Engineer: The target is a MerR family transcriptional regulator from Gammaproteobacteria, possibly just one domain of it. The binder is a nanobody, numbered sequentially along its chain.

Target sequence: MSEQRPPIEAIDVEEPEALTLYQVCSILELRTEVVCEWVAEGVVQPSGKRLGEWRFAPGQIVRARRARRLQRDLELNTESLPLVLDLLGELEQLRARLRLFEKRFLE

Starting nanobody: QVQLQESGGGLVQAGGSLRLSCAASGSISDLDIMTWYRQAPGKQREWVATMYTPDFIQYASSVEGRFTLSRDNAKNTVYLQMNSLKPEDTAVYYCNLLDFVPSYWGQGTQVTVSS

The two are predicted to dock like this:
């Protein structure tokens, strides 16, 4: 006998809208060709199958801004950006874990 | 390594205004995107507004037209101006940095809107 529970009603929590390619280019002051190259190289990962359907979640905008700074300030080539961005992310995560341990043991 | 401090909360009557501040005590880079969330007792944390640039700001539909984000670069502080407050706006308000690694949450600032 199957007992049917009503589905847990998901709370529809509004989130920031994902951004179009045009909005990303405008916010970051980048040419379309640069963002397209970044998608192809895995620097950023929008949803959507085609260029006109791409939607960039807010976290991808943060990642894109970091990529822009790295490329300008350190003259990194595009192929190096995913690795450097991923390493920086891991470093930040480790530092966050360390701060949690320090809080716990100091208090 | 950035610590954020929310302030400016308080008790206010419906229709009133408050200005919340989010001040950073560490270095904030130009790469950081500032966002506000709020959480009422017994409810999930709810997105309020995100500033990608001073000229590109998104607001939750429940607050659009009543709340305004702004930034004072000299003070490394983001402000949330809340006008026409309603009892539904009662919550603890949090600011945070939106980066590609989940970041830390402060204690928040309590906003209470009485009817």
């Amino acid at each position: 006998m199957s007992e049917q529970r009503p589905p847990i009603e998901a709370i529809d929590v509004e989130e920031p809208e994902a951004l179009t390619l045009y909005q990303v280019c405008s916010i970051l002051e980048l040419r379309t060709e640069v963002v397209c190259e970044w998608v192809a190289e895995g620097v950023v990962q929008p949803s959507g199958k085609r260029l006109g359907e791409w939607r960039f979640a807010p976290g991808q905008i943060v990642r894109a801004r970091r990529a822009r700074r790295l490329q300008r300030d350190l003259e990194l080539n595009t192929e190096s950006l995913p690795l450097v961005l991923d390493l920086l992310g891991e470093l930040e995560q480790l530092r966050a874990r360390l701060r949690l341990f320090e809080k716990r043991f100091l208090e | 390594q950035v610590q954020l401090q929310e302030s400016g909360g308080g008790l206010v009557q419906a229709g009133g205004s408050l200005r919340l501040s989010c001040a950073a005590s560490g270095s904030i880079s130009d790469l950081d995107i500032m966002t506000w969330y709020r959480q009422a007792p017994g409810k999930q944390r709810e997105w309020v507004a995100t500033m990608y640039t001073p000229d590109f700001i998104q607001y939750a539909s429940s607050v659009e037209g009543r709340f305004t984000l702004s930034r004072d670069n000299a003070k490394n502080t983001v402000y949330l101006q809340m006008n026409s407050l309603k009892p539904e706006d009662t919550a603890v308000y949090y600011c945070n940095l939106l980066d590609f690694v989940p970041s830390y949450w402060g204690q928040g600032t309590q906003v209470t809107v009485s009817s």

What is the site like?

Analyst: It is mostly helical, with the target's hydrophobic I27, P58, I61 and V62 near an arginine-rich stretch, R63 to R69. The partly acidic loop E14 to L19 and a helix bearing E92 and Q93 also contribute. All structures and binding effects here are computed, not measured.

Engineer: The first variant has D to N at position 30, L to Y at 31, F to L at 56 and V to A at 101. On the target, D30 bonds to R65, L31 touches R65 and R66, F56 covers L19, Q23 and I27, and V101 meets Q93. What happens?

Analyst: Predicted affinity is essentially unchanged, so the starting design remains the parent. Y31 hydrogen-bonds to target E29, R65 and R68, perhaps offsetting contacts lost at the other three positions.

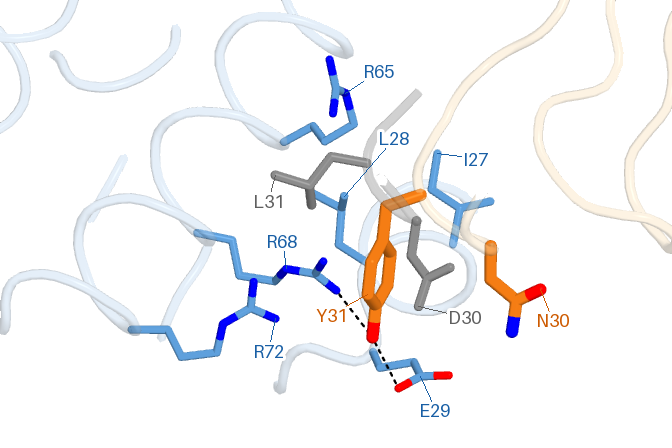
L31Y and D30N near target E29, R65 and R68, with old side chains gray, new ones orange and target residues blue. Here and below, any dashes link polar atoms that lie close in one sampled model; the description keeps to bonds found in a majority of the models.

Engineer: What about D to N at 32, F to M at 56 and V to Y at 101? D32 only grazes target R65.

Analyst: The predicted effect is positive, and this becomes the parent. M56 keeps the same partners, Y101 rests against target E92, and binder Y52 gains a hydrogen bond to the target's E17 backbone. No single mutation can take the credit.

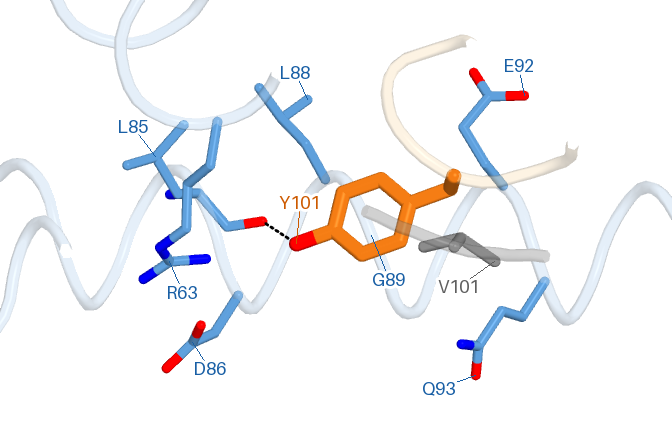
V101Y near target G89, E92 and Q93.

Engineer: And L to F at 31, where CDR1 lies against target R65 and R66?

Analyst: The predicted effect is neutral. The ring touches target V62 and R65, apparently an even trade.

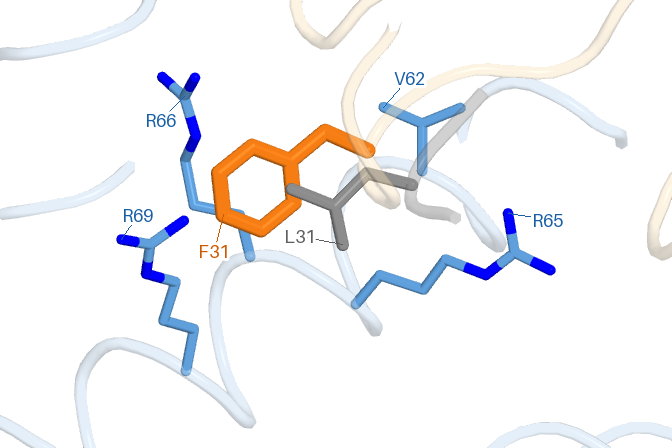
L31F near target V62, R65 and R66.

Engineer: Take D to S at 30, L to E at 31 and Y to T at 52. Besides its E17 bond, Y52 contacts target L19, P58 and I61, and its backbone bonds to R65.

Analyst: That is expected to reduce affinity. E31 forms a salt bridge with target R68, but S30 has no lasting contact and T52 keeps only the backbone bond. Losing the ring's hydrophobic packing is a plausible cause.

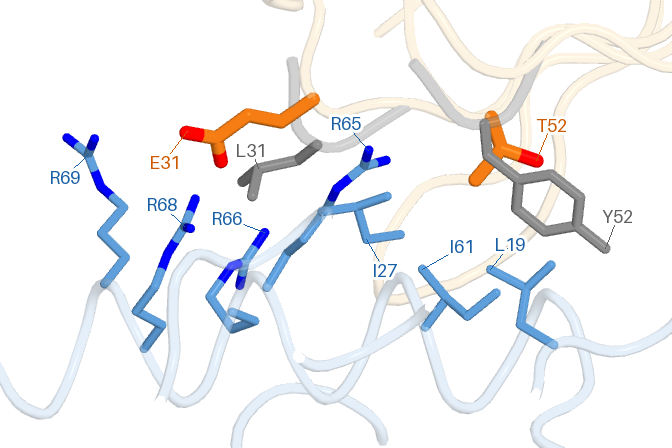
Y52T and L31E near target L19, I61, R65 and R68.

Engineer: In CDR3, F100 lies against target R63, R66, L85 and L88. What does F to L at 100 do?

Analyst: Predicted affinity holds steady. L100 keeps both arginines and trades the leucines for target V62, so a smaller hydrophobic group seems adequate.

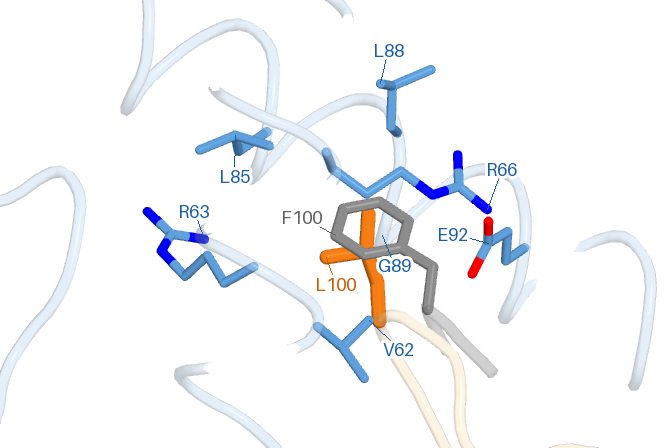
F100L near target V62, R63, R66 and L85.

Engineer: How about Y to R at 52, the ring beside target L19, P58 and I61?

Analyst: The predicted effect is strongly negative, with no reliable binding pose. Arginine probably fits poorly, bringing positive charge into a hydrophobic patch near target R65.

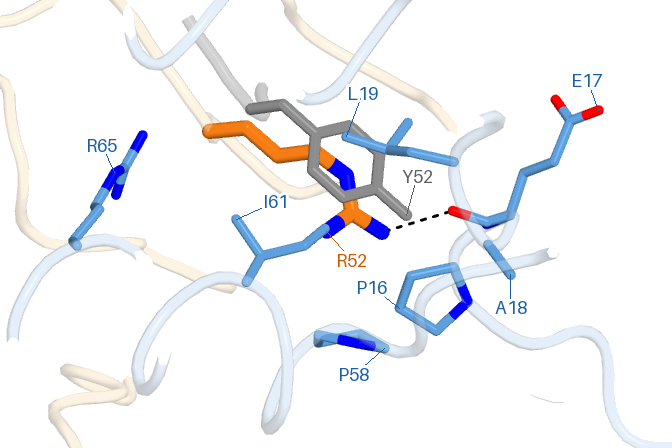
Y52R near target L19, P58, I61 and R65.

Engineer: Consider T to Y at 50, Y to S at 52, L to I at 98 and Y to F at 101. T50 touches target P16, and L98 touches P58 and V62.

Analyst: Expected affinity drops sharply, and the complex cannot be placed with confidence. Removing the ring at 52 is a suspect, though the other mutations may contribute.

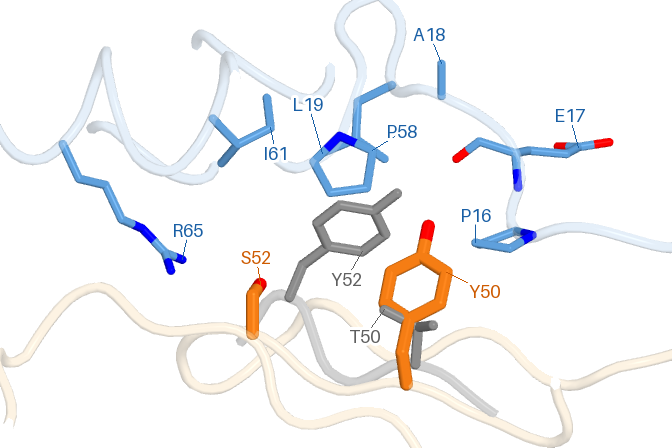
Y52S and T50Y near target P16, L19 and P58, overlaid on the parent's pose.

Engineer: Another variant combines L to Q at 31, Q to E at 58, Y to N at 59 and F to Y at 100. Binder Q58 bonds to the target's E17 backbone, while Y59 has no stable contact.

Analyst: This is expected to reduce affinity greatly. With no trustworthy pose, contacts cannot explain it, though E58 might be repelled by the target's acidic loop.

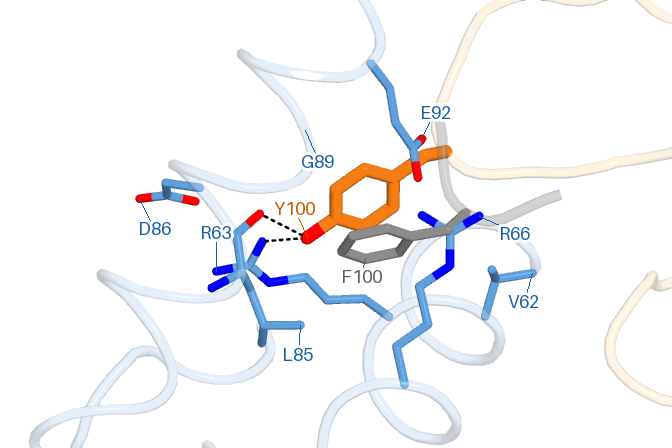
F100Y near target R63, R66 and L85.

Engineer: What of L to Y at 31, M to F at 56, L to I at 98 and Y to N at 101? M56 covers target L19, Q23 and I27, and Y101 meets E92.

Analyst: The predicted effect is negative. The pose shifts, Y31 and N101 make little contact, and binder I33, Y52 and I98 all leave target P58. Looser packing there may be the cost.

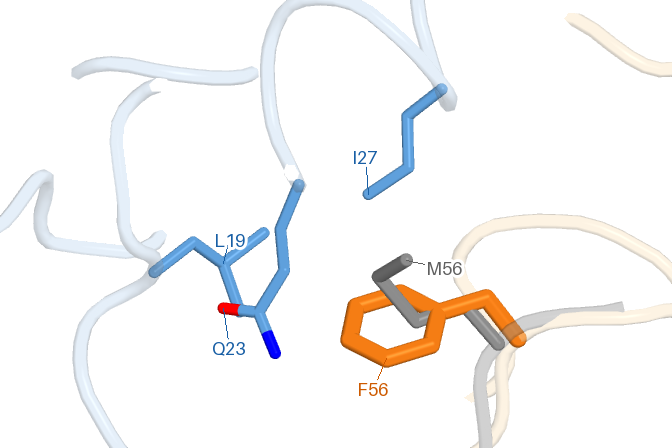
M56F near target L19, Q23 and I27.

Engineer: And L to Q at 31, Y to Q at 52 and Y to H at 101, residues that touch target R65, L19 and E92 respectively?

Analyst: A large loss of affinity is predicted, without a dependable pose. Glutamine probably cannot replace the ring's packing at 52, but this variant does not isolate that.

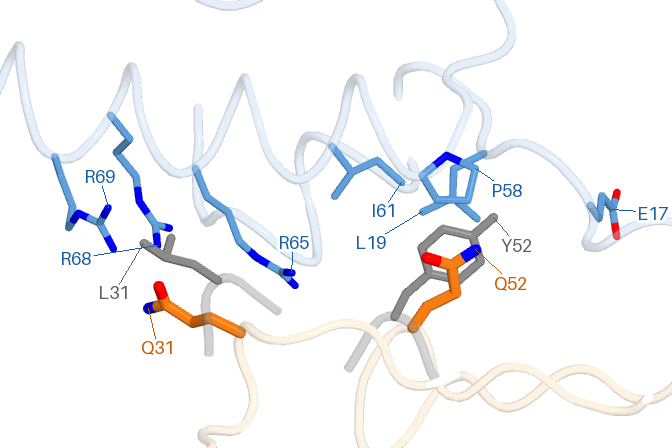
Y52Q and L31Q near target L19, I61 and R65.

Engineer: Suppose we take L to K at 31, T to A at 50 and Q to R at 58, which face target R65, P16 and E17 respectively.

Analyst: The predicted effect is strongly negative. K31 sits near the like-charged target R68, and R58 loses the bond to E17. The pose shifts, breaking binder S61's bonds to target E14. Repulsion and a loosened hold on the loop may both matter.

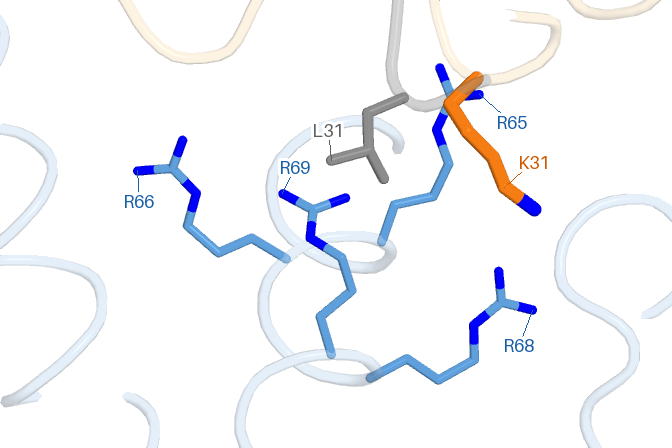
L31K near target R65, R66 and R68.

Engineer: T53 in CDR2 touches target I27. What about T to S at 53?

Analyst: That is expected to enhance affinity, and it becomes the parent. S53 still touches I27, so the contacts do not explain the gain.

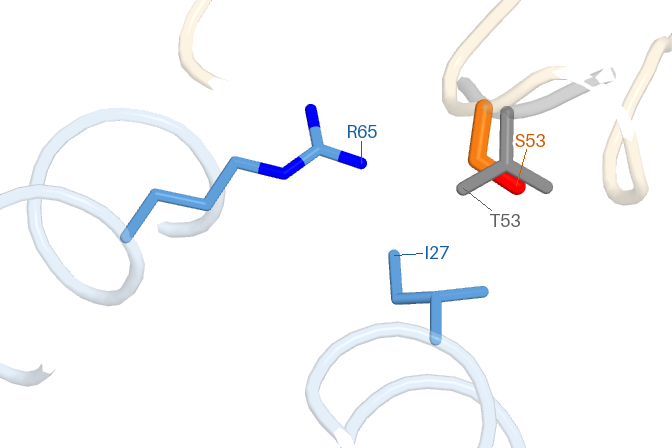
T53S near target I27 and R65.

Engineer: Now S to W at 29, D to A at 99, Y to T at 101 and P to F at 102. S29 and P102 lack stable contacts, D99 brushes target V62, and Y101 here meets E92 and Q93.

Analyst: The predicted effect is positive, so all four carry forward. T101 hydrogen-bonds to target E92, and F102 lies across E92, Q93 and A96, while W29 and A99 add no contacts. Fuller coverage of that helix is the likely benefit, though no mutation is isolated.

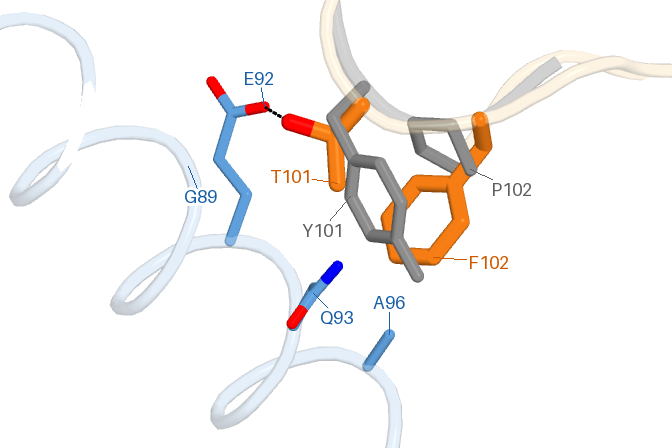
Y101T and P102F near target E92, Q93 and A96.

Engineer: What about D to E at 30, L to M at 31, N to K at 32 and T to R at 50? D30 and N32 skim target R65, L31 now touches R65 and R69, and T50 meets P16.

Analyst: Expected affinity falls. M31 adds target R66 and binder R50 reaches P58, but Y52 loses its bond to target E17, S53 leaves I27, and S61 loses a bond to E14. The bulky arginine may disturb its neighbors.

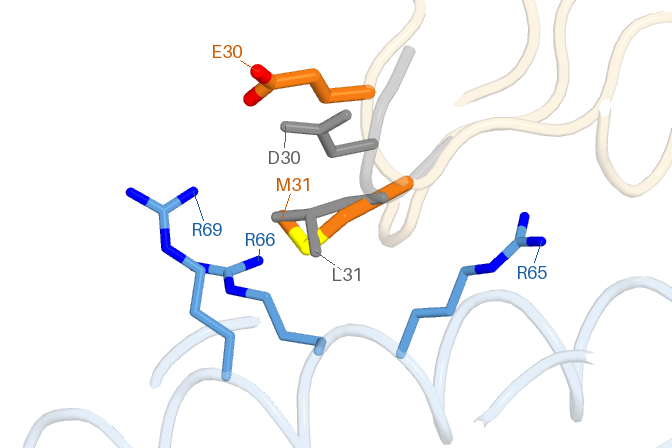
L31M and D30E near target R65, R66 and R69.

Engineer: And T to S at 101, which bonds to target E92?

Analyst: No real change is predicted. Serine keeps that bond and adds a backbone bond to target Q93, suggesting that threonine's methyl group is dispensable.

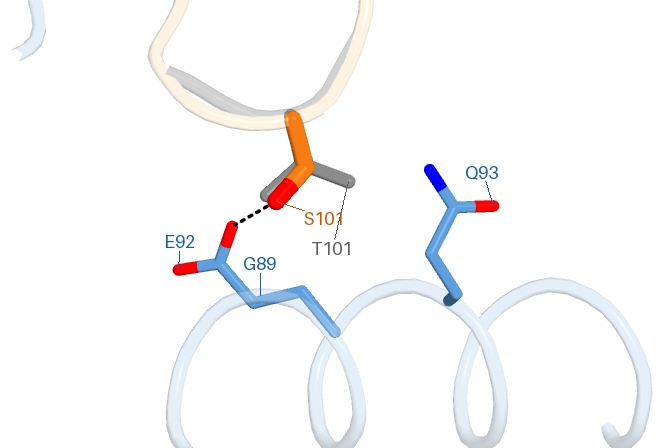
T101S near target E92 and Q93.

Engineer: How does L to I at 98 fare alone, given leucine's contacts with target P58 and V62?

Analyst: Its predicted effect is neutral. I98 touches only P58, which appears to be enough.

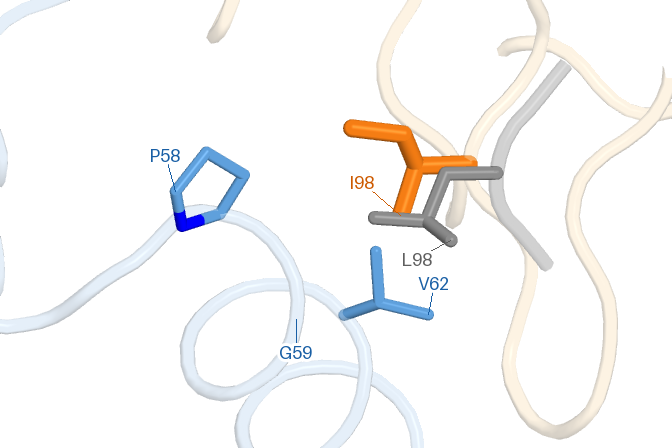
L98I near target P58 and V62.

Engineer: Take Y to D at 52, F to Y at 100 and F to L at 102, the rings that meet target L19, L85 and A96 respectively.

Analyst: This is expected to reduce affinity sharply. The nanobody docks differently, with D52 salt-bridged to target R50, Y100 against K49, and L102 without steady contact. Aspartate probably suits the original hydrophobic patch badly.

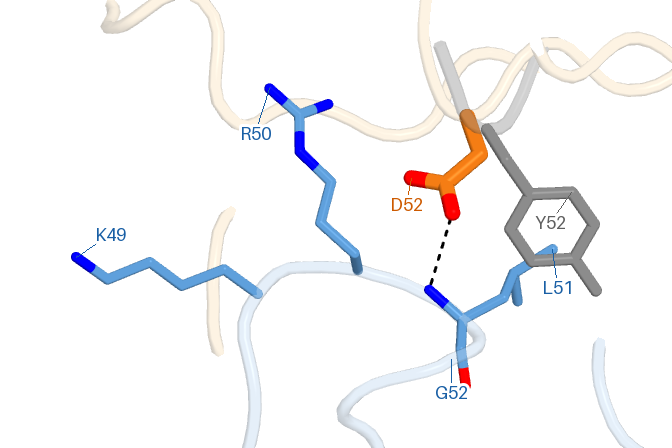
Y52D near target K49, R50 and L51, with the parent overlaid on the variant's pose.

Engineer: What about L to P at 31, against target R65 and R69?

Analyst: Predicted affinity stays level. P31 touches target V62 and R65, so this position seems to accept varied nonpolar shapes.

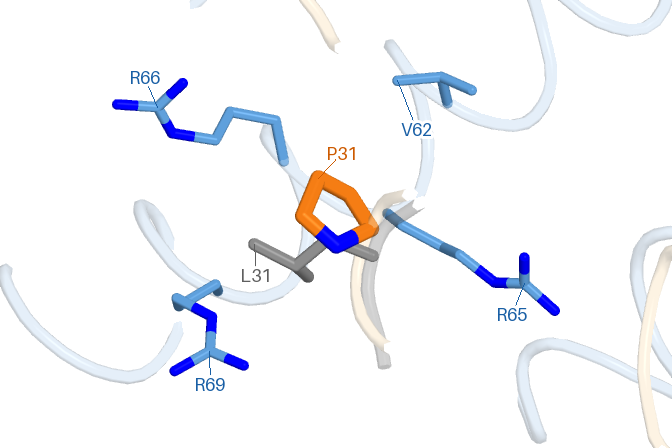
L31P near target V62, R65 and R69.

Engineer: And Y to F at 52, removing the hydroxyl beside the target's E17 backbone?

Analyst: The predicted effect is neutral. F52 loses the E17 bond and the I61 contact, but touches target P16, L19 and P58 and still bonds to R65. The ring appears to matter more than the hydroxyl.

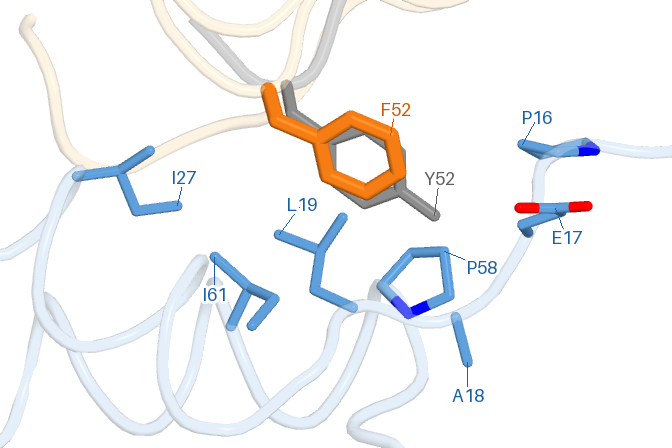
Y52F near target P16, E17, L19 and P58.

Engineer: Which design is best overall?

Analyst: The one carrying W29, N32, S53, M56, A99, T101 and F102. Its modelled interface is confident, and its predicted affinity is far above the starting design's.

Final sequence: QVQLQESGGGLVQAGGSLRLSCAASGSIWDLNIMTWYRQAPGKQREWVATMYSPDMIQYASSVEGRFTLSRDNAKNTVYLQMNSLKPEDTAVYYCNLLAFTFSYWGQGTQVTVSS

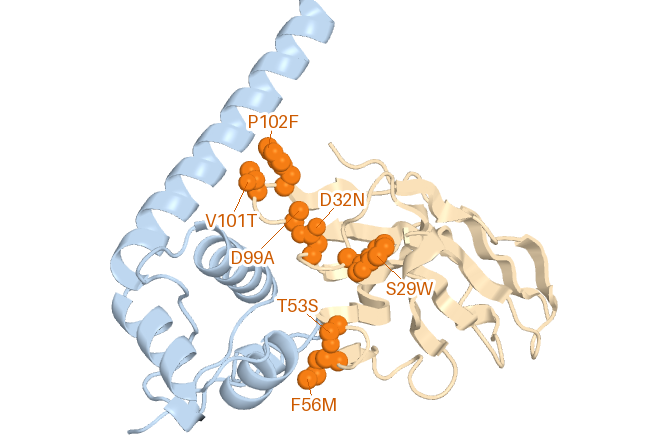
The whole final complex, target pale blue and binder pale orange, with side chains that differ from the start as orange spheres.

Engineer: So what does this target want?

Analyst: The predictions favor an aromatic ring at binder position 52, with I33, M56 and leucine or isoleucine at 98 covering the target's hydrophobic surface. Serine is preferred to threonine at 53. Binder W47, T50, Q58 and S61 hold the acidic loop. In CDR3, the favored pattern is phenylalanine or leucine at 100, a small hydroxyl side chain at 101 for target E92, and phenylalanine at 102. Position 31 tolerates several nonpolar residues.

The predictions argue most clearly against arginine at 52, and every other nonaromatic replacement there also appears in a variant predicted to bind worse. Charge at 31 or 58, glutamine at 31, bulk at 50 and tyrosine at 100 also look best avoided, although that evidence comes only from combined mutations.